# Nanobody design against a bacterial MpsC domain

The target was a bacterial Na+-translocating membrane potential-generating system MpsC domain-containing protein, possibly just one domain of it.

Target sequence: MSRQIHEFNDIIRKLRKSLFGKGPERIHTVFINDMAISTLYGNLSPSEQFIAKTPAGKEMVITARTRMIQSVYATAAPEGMEKLVNAKFVHLFSDIKIEDDIAVSVFLFDRPIDQSGQIGESMDETRQST

Starting nanobody, numbered sequentially along the chain: QVQLQESGGGLVQPGGSLRLSCIASGRTLIISSFGWFRQVPGKERTFVSGIIFYDGKTYYVNSVKGRFTISRDRAKNTVYLQMNSLKPEDTAVYYCAALSFPASKVYWGQGTQVTVSS

Computed backbone of the complex, before any changes:
């Protein structure tokens, strides 16, 4: 994992901890063209796990988290992210699989974020698990 | 800090109705969602219903769907639980709960007794 990707994950982890009191247990990120695609594992806090003991409570917790994430990203990137990738943040697309506590975030930027240039963009396609 | 106060509990006959209220007070209003939990002696609190405070989306456990309605008044920082067609098995202490960001902490009220009996 490159130093840049490691720092990107740290920015995500810090933001999630500040928003929810707990960061994800594990993050896996790939950069491809103008996107950072992050998979986040183990997101729910102990308080949220207590509420989520029923299917209805679980659905409510996930929706509350999704709304909070969307509201935070509506106007700005996480602190330090744009400097790290040398690009302007455009959009976040996100979803979560409640059964496995796995979230996906796609960070779209206004230009390619692969610092290794042309060869890095090609290699990113080979790292995707299909 | 957030303080929650419930009201509206009481004694009612089967088939009757009660309306619970929960008002949030304190210094900050960063509450993402409200919920109602209930507890019978010797058991842990269980989720009954919840509402996302921002957009009003509601959630119910199956045992109360069609009988209970949760609603909110954003201007008053208040959430309501309208309980209709009450059954003896609805007898419990009902607690209001608020999920607050950023710490994802749950704040609890003191509880209000609901008793459904002949």
């Amino acid at each position: 994992m490159s130093r840049q990707i490691h720092e990107f994950n740290d920015i995500i982890r810090k933001l999630r901890k500040s928003l929810f009191g707990k960061g994800p247990e594990r993050i896996h990120t790939v950069f491809i063209n103008d996107m950072a695609i992050s998979t986040l594992y183990g997101n729910l806090s102990p308080s949220e796990q207590f509420i989520a003991k029923t299917p209805a409570g679980k659905e409510m917790v996930i929706t509350a988290r999704t709304r909070m994430i969307q509201s935070v990203y509506a106007t700005a990137a996480p602190e330090g992210m744009e400097k790290l990738v040398n690009a302007k943040f455009v959009h976040l697309f996100s979803d979560i699989k409640i059964e496995d506590d796995i979230a996906v975030s796609v960070f779209l930027f206004d230009r390619p974020i692969d610092q290794s240039g042309q060869i890095g963009e090609s290699m990113d396609e080979t790292r995707q698990s299909t | 800090q957030v303080q929650l106060q419930e009201s509206g509990g009481g004694l009612v006959q089967p088939g009757g109705s009660l309306r619970l209220s929960c008002i949030a007070s304190g210094r900050t209003l960063i509450i993402s969602s409200f919920g109602w939990f209930r507890q019978v002696p010797g058991k842990e609190r269980t989720f009954v219903s919840g509402i996302i405070f921002y957009d009003g989306k509601t959630y119910y456990v199956n045992s109360v769907k069609g009988r209970f309605t949760i609603s909110r008044d954003r201007a008053k920082n208040t959430v309501y639980l309208q309980m209709n067609s009450l059954k003896p098995e609805d007898t419990a202490v009902y607690y209001c709960a608020a999920l607050s960001f950023p710490a994802s902490k749950v704040y609890w009220g003191q509880g209000t007794q609901v008793t459904v009996s002949s």

Every structure here was computed, and every statement about binding was inferred from those predictions, with nothing measured.

## CDR3 and the base of CDR2

The first variant, S104T in CDR3, ranked lower than the starting design, which remained the incumbent. The binder's Ser104 had donated a hydrogen bond to the backbone of target Phe20 and rested against target Glu48. With threonine, the complex could not be modelled with confidence. Threonine keeps the hydroxyl but adds a methyl branch close to the main chain, so the site may have been short of room.

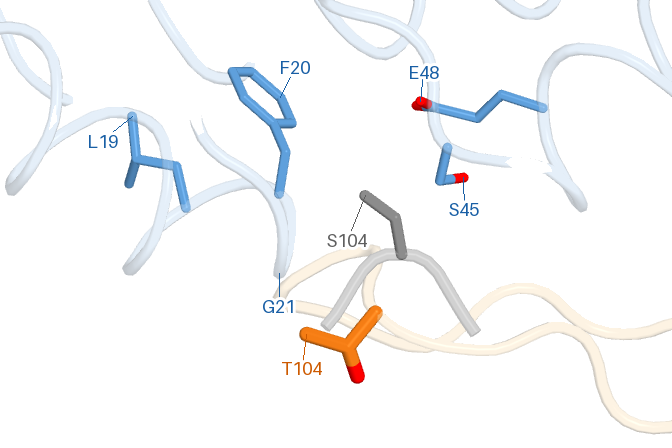
S104T beside target Leu19, Phe20, Gly21, Ser45 and Glu48, with the old side chain in gray, the new one in orange and target residues in blue. The close-ups each come from a single predicted structure, whose polar contacts are dashed; the text counts only contacts that most of the models share.

G50Y, in CDR2, also ranked lower and was set aside. The binder's Gly50 had only grazed target Met60, and the tyrosine variant had no reliable predicted placement on the target. A glycine with little contact can look like a vacancy to fill, but having no side chain may be what lets the target come close.

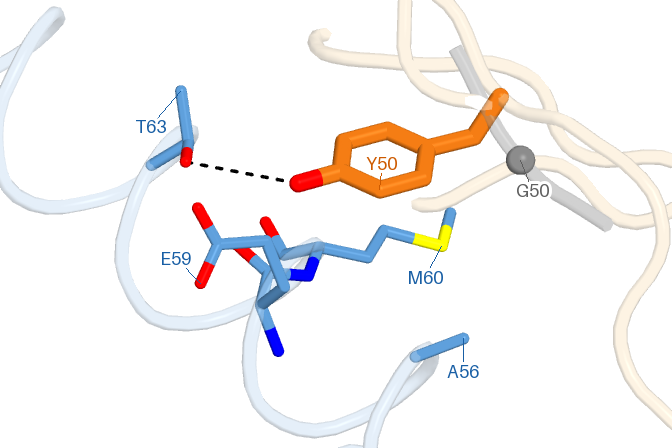
G50Y with target Ala56, Glu59, Met60 and Thr63.

The CDR3 pair K105T+V106L ranked higher and became the incumbent. The binder's Lys105 had brushed target Ser47, whereas Thr105 made no consistent contact. Leu106 lay against target Ser47 and Ile51, as valine had, and the binder's Ser104 lost its packing against Glu48. The longer leucine may have fitted the hydrophobic Ile51 better, but the two mutations arrived together and neither could be credited alone.

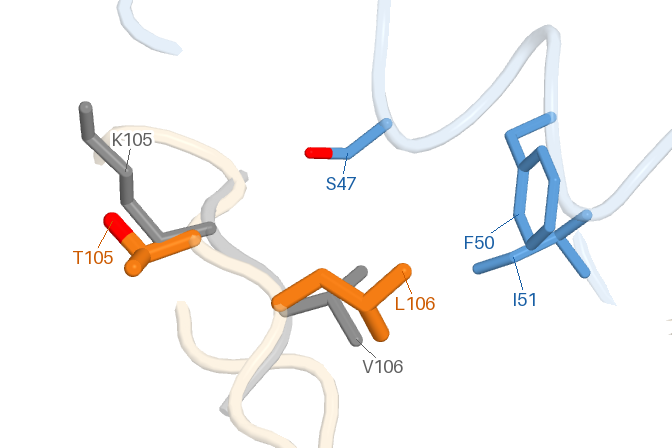
K105T+V106L near target Ser47, Phe50 and Ile51.

L106F ranked lower, so leucine stayed. The phenylalanine met the same target residues, Ser47 and Ile51, while over in CDR2 the binder's Asp55 stopped packing against target Arg67. A rigid ring might have shifted the whole nanobody a little, although the local contacts offered no clear explanation.

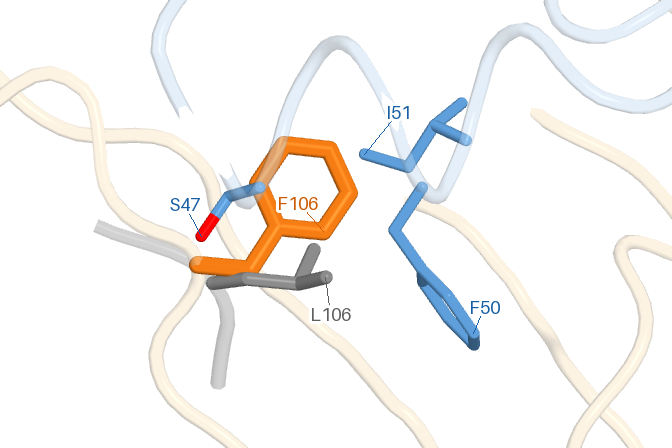
L106F against target Ser47, Phe50 and Ile51.

With P102S, in CDR3, the design ranked higher, and this variant took over as the incumbent. In the previous incumbent, the binder's Pro102 had only skimmed target Ser18, Leu19 and Phe20. Serine touched them just as lightly and also reached Gly21.

The larger changes lay elsewhere. The binder's Phe101 gained a backbone-to-backbone hydrogen bond with target Gly21 and packing against Glu48, and its Ile52 picked up contact with Met60. Its Ser104 gave up the hydrogen bond to Phe20. Proline restricts the main chain and has no amide hydrogen, so replacing it plausibly let the loop settle more comfortably along the target backbone.

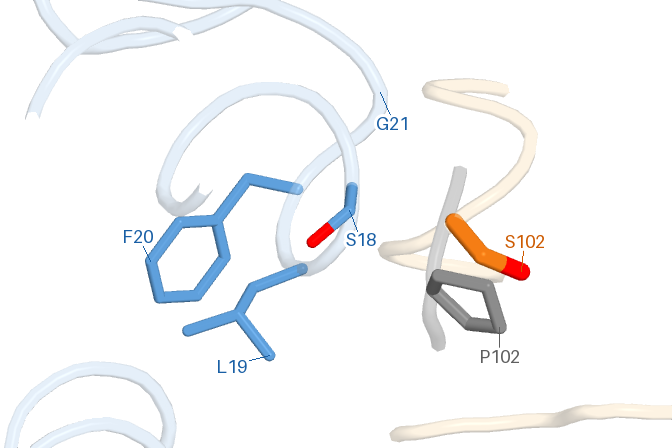
P102S alongside target Ser18, Leu19, Phe20 and Gly21.

## The helix bearing Met60 and Arg67, and the loop at Gly21

S33V, in CDR1, ranked higher and was carried forward. Both serine and valine at this binder position packed against target Met60, but valine offered a wholly nonpolar surface, a more natural partner for methionine. The binder's Ser102 also gained a backbone-to-backbone hydrogen bond with target Leu19. Either change could have contributed.

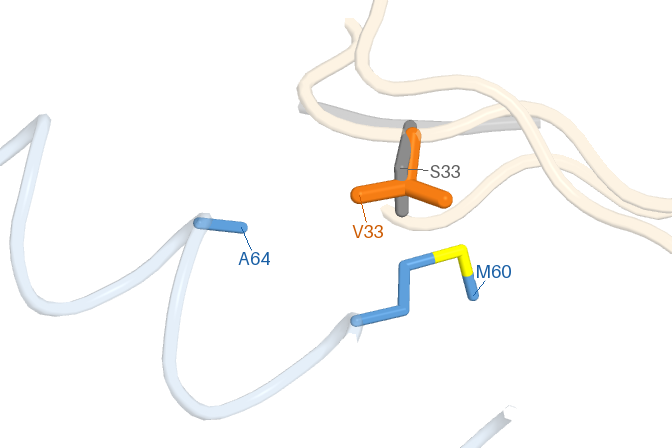
S33V next to target Met60 and Ala64.

The variant S104H ranked below the incumbent and was dropped. By this stage the binder's Ser104 rested on target Gly21, and histidine did the same without finding a new partner. Since glycine has no side chain, the ring was facing bare backbone, where its bulk was probably hard to accommodate.

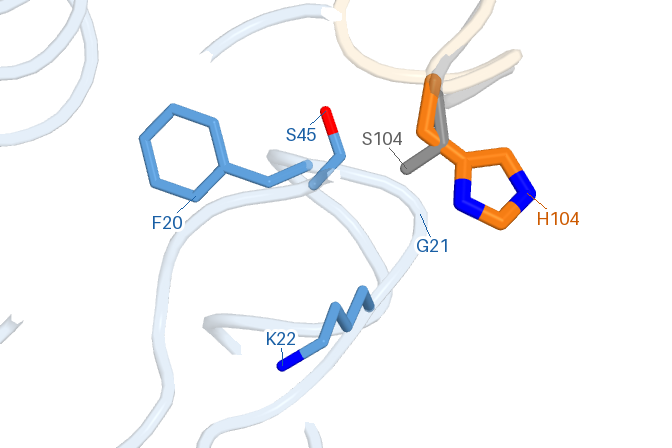
S104H with target Phe20, Gly21, Lys22 and Ser45.

K57S, in CDR2, left the ranking about where it was, and the incumbent kept its lysine. The binder's Lys57 had placed a positive charge near the likewise positive target Arg67, and serine replaced that pairing with a hydrogen bond. The exchange looked favorable on paper. However, charges at an exposed edge are screened by water, which also competes for hydrogen bonds, so both interactions may have mattered little.

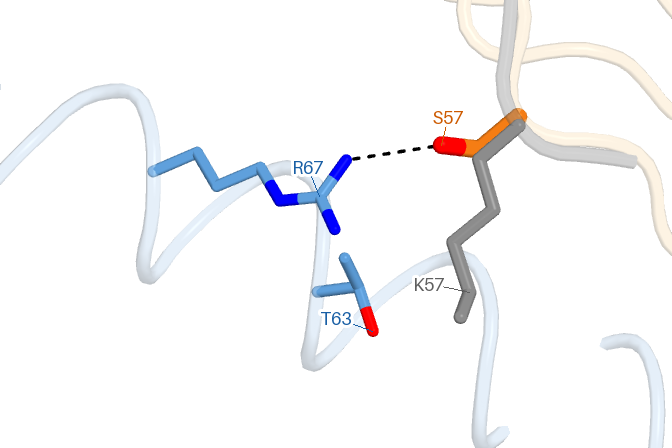
K57S near target Thr63 and Arg67.

I52Y, also in CDR2, ranked lower and was not kept. The binder's Ile52 had sat against target Thr63 and Ala64. Tyrosine kept Ala64 but traded Thr63 for Arg67, and the binder's Lys57 now packed against that arginine too. The compact isoleucine seemed better matched to this patch of small residues, and pressing two positive side chains together may have added a cost.

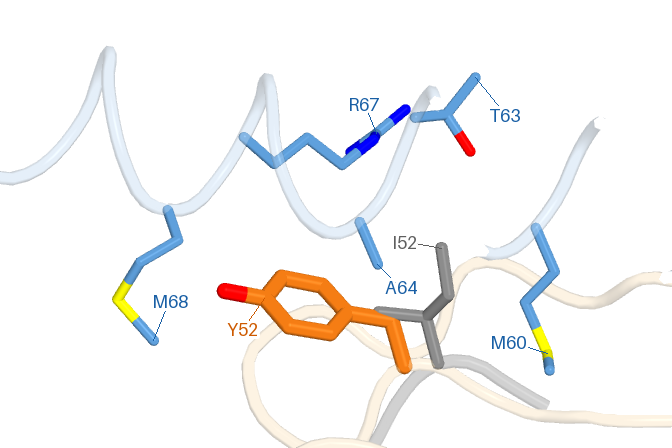
I52Y among target Met60, Thr63, Ala64, Arg67 and Met68.

Combining mutations in CDR1 and CDR2, V33A+D55N ranked lower and left the incumbent in place. The binder's Ala33 still touched target Met60, though with less nonpolar surface than valine. Its Asp55 had both packed against target Arg67 and formed a salt bridge with it, whereas the neutral Asn55 held no lasting contact. The binder's Lys57 was also no longer close to that arginine. Losing the salt bridge was a plausible cause, but its effect could not be separated from that of the smaller residue at position 33.

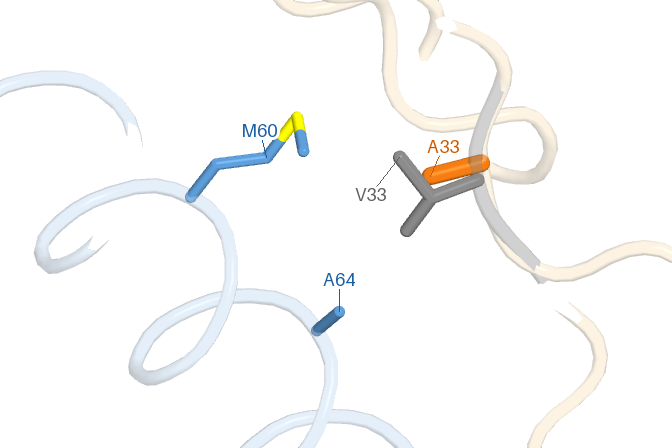
V33A, one mutation of the pair, with target Met60 and Ala64.

## The CDR3 core and neighboring CDR positions

L99R, in CDR3, ranked far lower and was discarded. The binder's Leu99 had packed against target Ile51. Arginine instead formed hydrogen bonds with target Ser47 and the backbone of Phe20, and lay against Glu48. The binder's Ser104 also gained hydrogen bonds to Ser47 through its backbone.

Meanwhile the binder's Phe101 gained contact with target Met68 but lost its packing against Phe20, Glu48 and Ala64. The arginine appeared to have taken space that the ring needed, while bringing a charge into a largely nonpolar region. New hydrogen bonds did not make up for the disrupted packing.

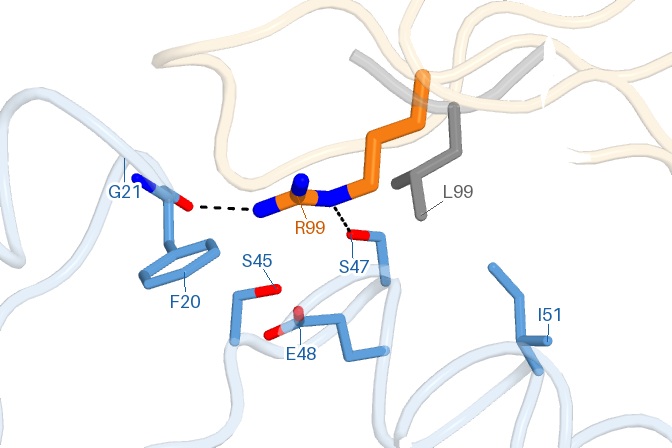
L99R among target Phe20, Gly21, Ser45, Ser47, Glu48 and Ile51.

S104K ranked lower, and serine was retained. Where the binder's Ser104 had packed only against target Gly21, lysine reached Lys22 and Ser45 as well. Yet the backbone hydrogen bonds from binder Phe101 to target Gly21 and from binder Ser102 to target Leu19 both disappeared. The long side chain, carrying a positive charge toward another lysine, probably pushed the loop out of its close fit.

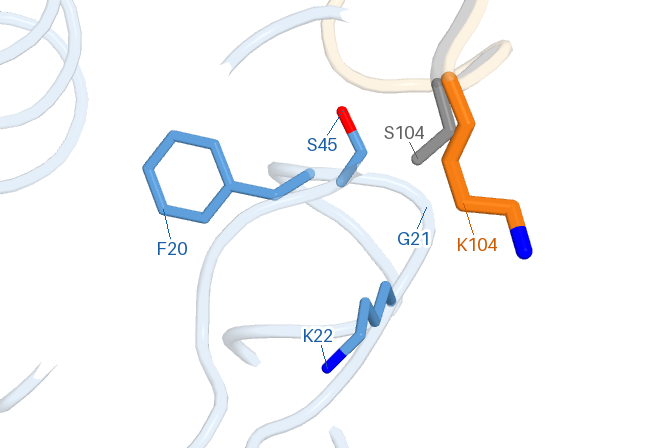
S104K beside target Phe20, Gly21, Lys22 and Ser45.

S32N+S104A ranked higher, giving a new incumbent. In CDR1, the binder's Ser32 had made no regular contact, and asparagine just brushed target Met68. In CDR3, Ala104 rested on target Gly21 as serine had. A benefit from alanine would fit the lower rankings of the larger threonine, histidine and lysine, but neither mutation was tested alone. The pair did show that the design could do without a hydroxyl at position 104.

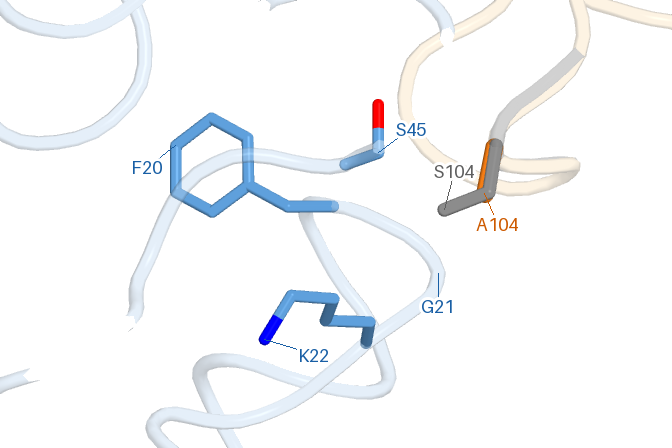
S104A, one mutation of the pair, with target Phe20, Gly21, Lys22 and Ser45.

G50K+F101W fell far lower in the ranking and was rejected. In the incumbent, the binder's Gly50 lightly touched target Met60. Its Phe101 nestled among target Phe20, Glu48, Ala64, Arg65 and Met68, with a backbone hydrogen bond to Gly21. The double mutation yielded no trustworthy model of the complex. Tryptophan may have overfilled the pocket, but tyrosine at position 50 had already left the complex uncertain by itself, so the lysine alone could have been responsible.

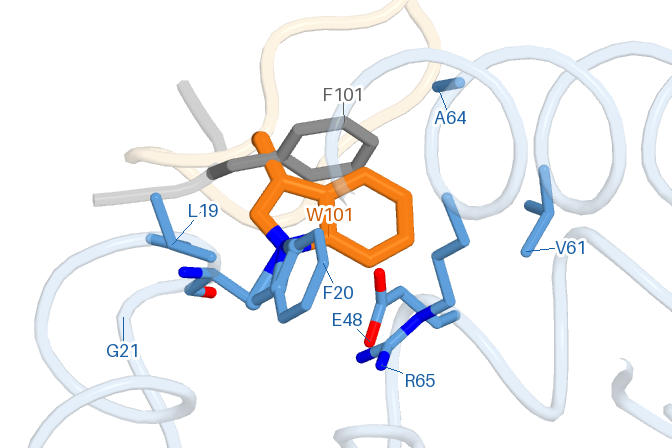
F101W, one mutation of the pair, among target Leu19, Phe20, Gly21, Glu48, Val61, Ala64 and Arg65.

V33I ranked about level with the incumbent, which therefore kept valine. Isoleucine at this binder position preserved the packing against target Met60 and extended it to Ala64. The site apparently tolerated another carbon without rewarding it.

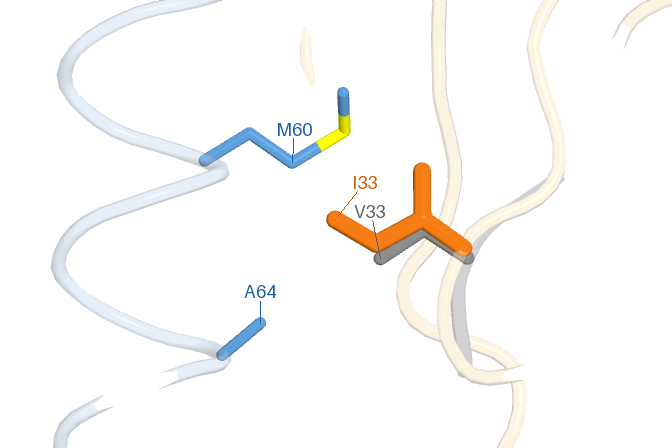
V33I next to target Met60 and Ala64.

## The complete interface

The best design overall carried S32N+S33V+P102S+S104A+K105T+V106L. It ranked far higher than the starting nanobody, and its interface was predicted with confidence.

Final sequence: QVQLQESGGGLVQPGGSLRLSCIASGRTLIINVFGWFRQVPGKERTFVSGIIFYDGKTYYVNSVKGRFTISRDRAKNTVYLQMNSLKPEDTAVYYCAALSFSAATLYWGQGTQVTVSS

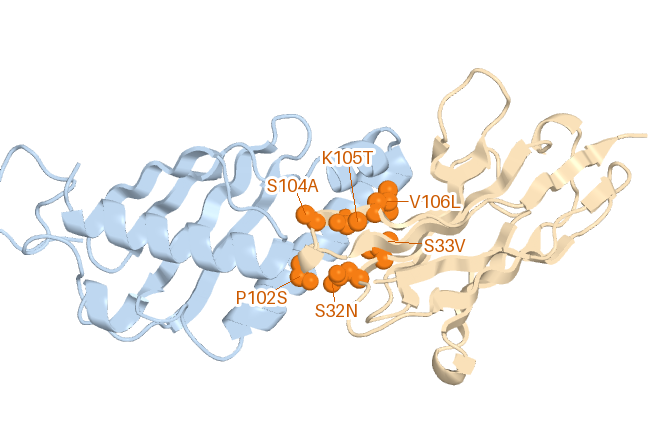
The whole final complex, with the target in pale blue, the binder in pale orange and the side chains that differ from the start as orange spheres.

The predictions favored a hydrophobic CDR3 core. The binder's Phe101 occupied the pocket around target Phe20, Ala64 and Met68, while the aliphatic Leu99 and Leu106 covered target Ile51. Beside this core, binder positions 101 and 102 hydrogen-bonded through their backbones to target Gly21 and Leu19. Serine was preferred to proline at 102, and a small residue, alanine or serine, suited 104.

Along the target helix bearing Met60, the models favored valine or isoleucine at binder position 33, glycine at 50 and isoleucine at 52. The binder's Asp55 supplied a negative partner for target Arg67, and its Tyr59 packed against Glu59 and Met60 and hydrogen-bonded to Thr63. Framework residues, never varied, completed the surface: the binder's Phe37 and Trp108 met target Phe50, Phe47 covered Ala56, Gly57 and Met60, and Glu44 formed a salt bridge with Lys53.

The predictions disfavored added bulk at binder positions 50 and 104, the aromatic replacements tried at 52 and 106, and arginine at 99. Overall, they favored closely fitting nonpolar side chains and intact backbone hydrogen bonds over longer side chains that merely reached more of the target.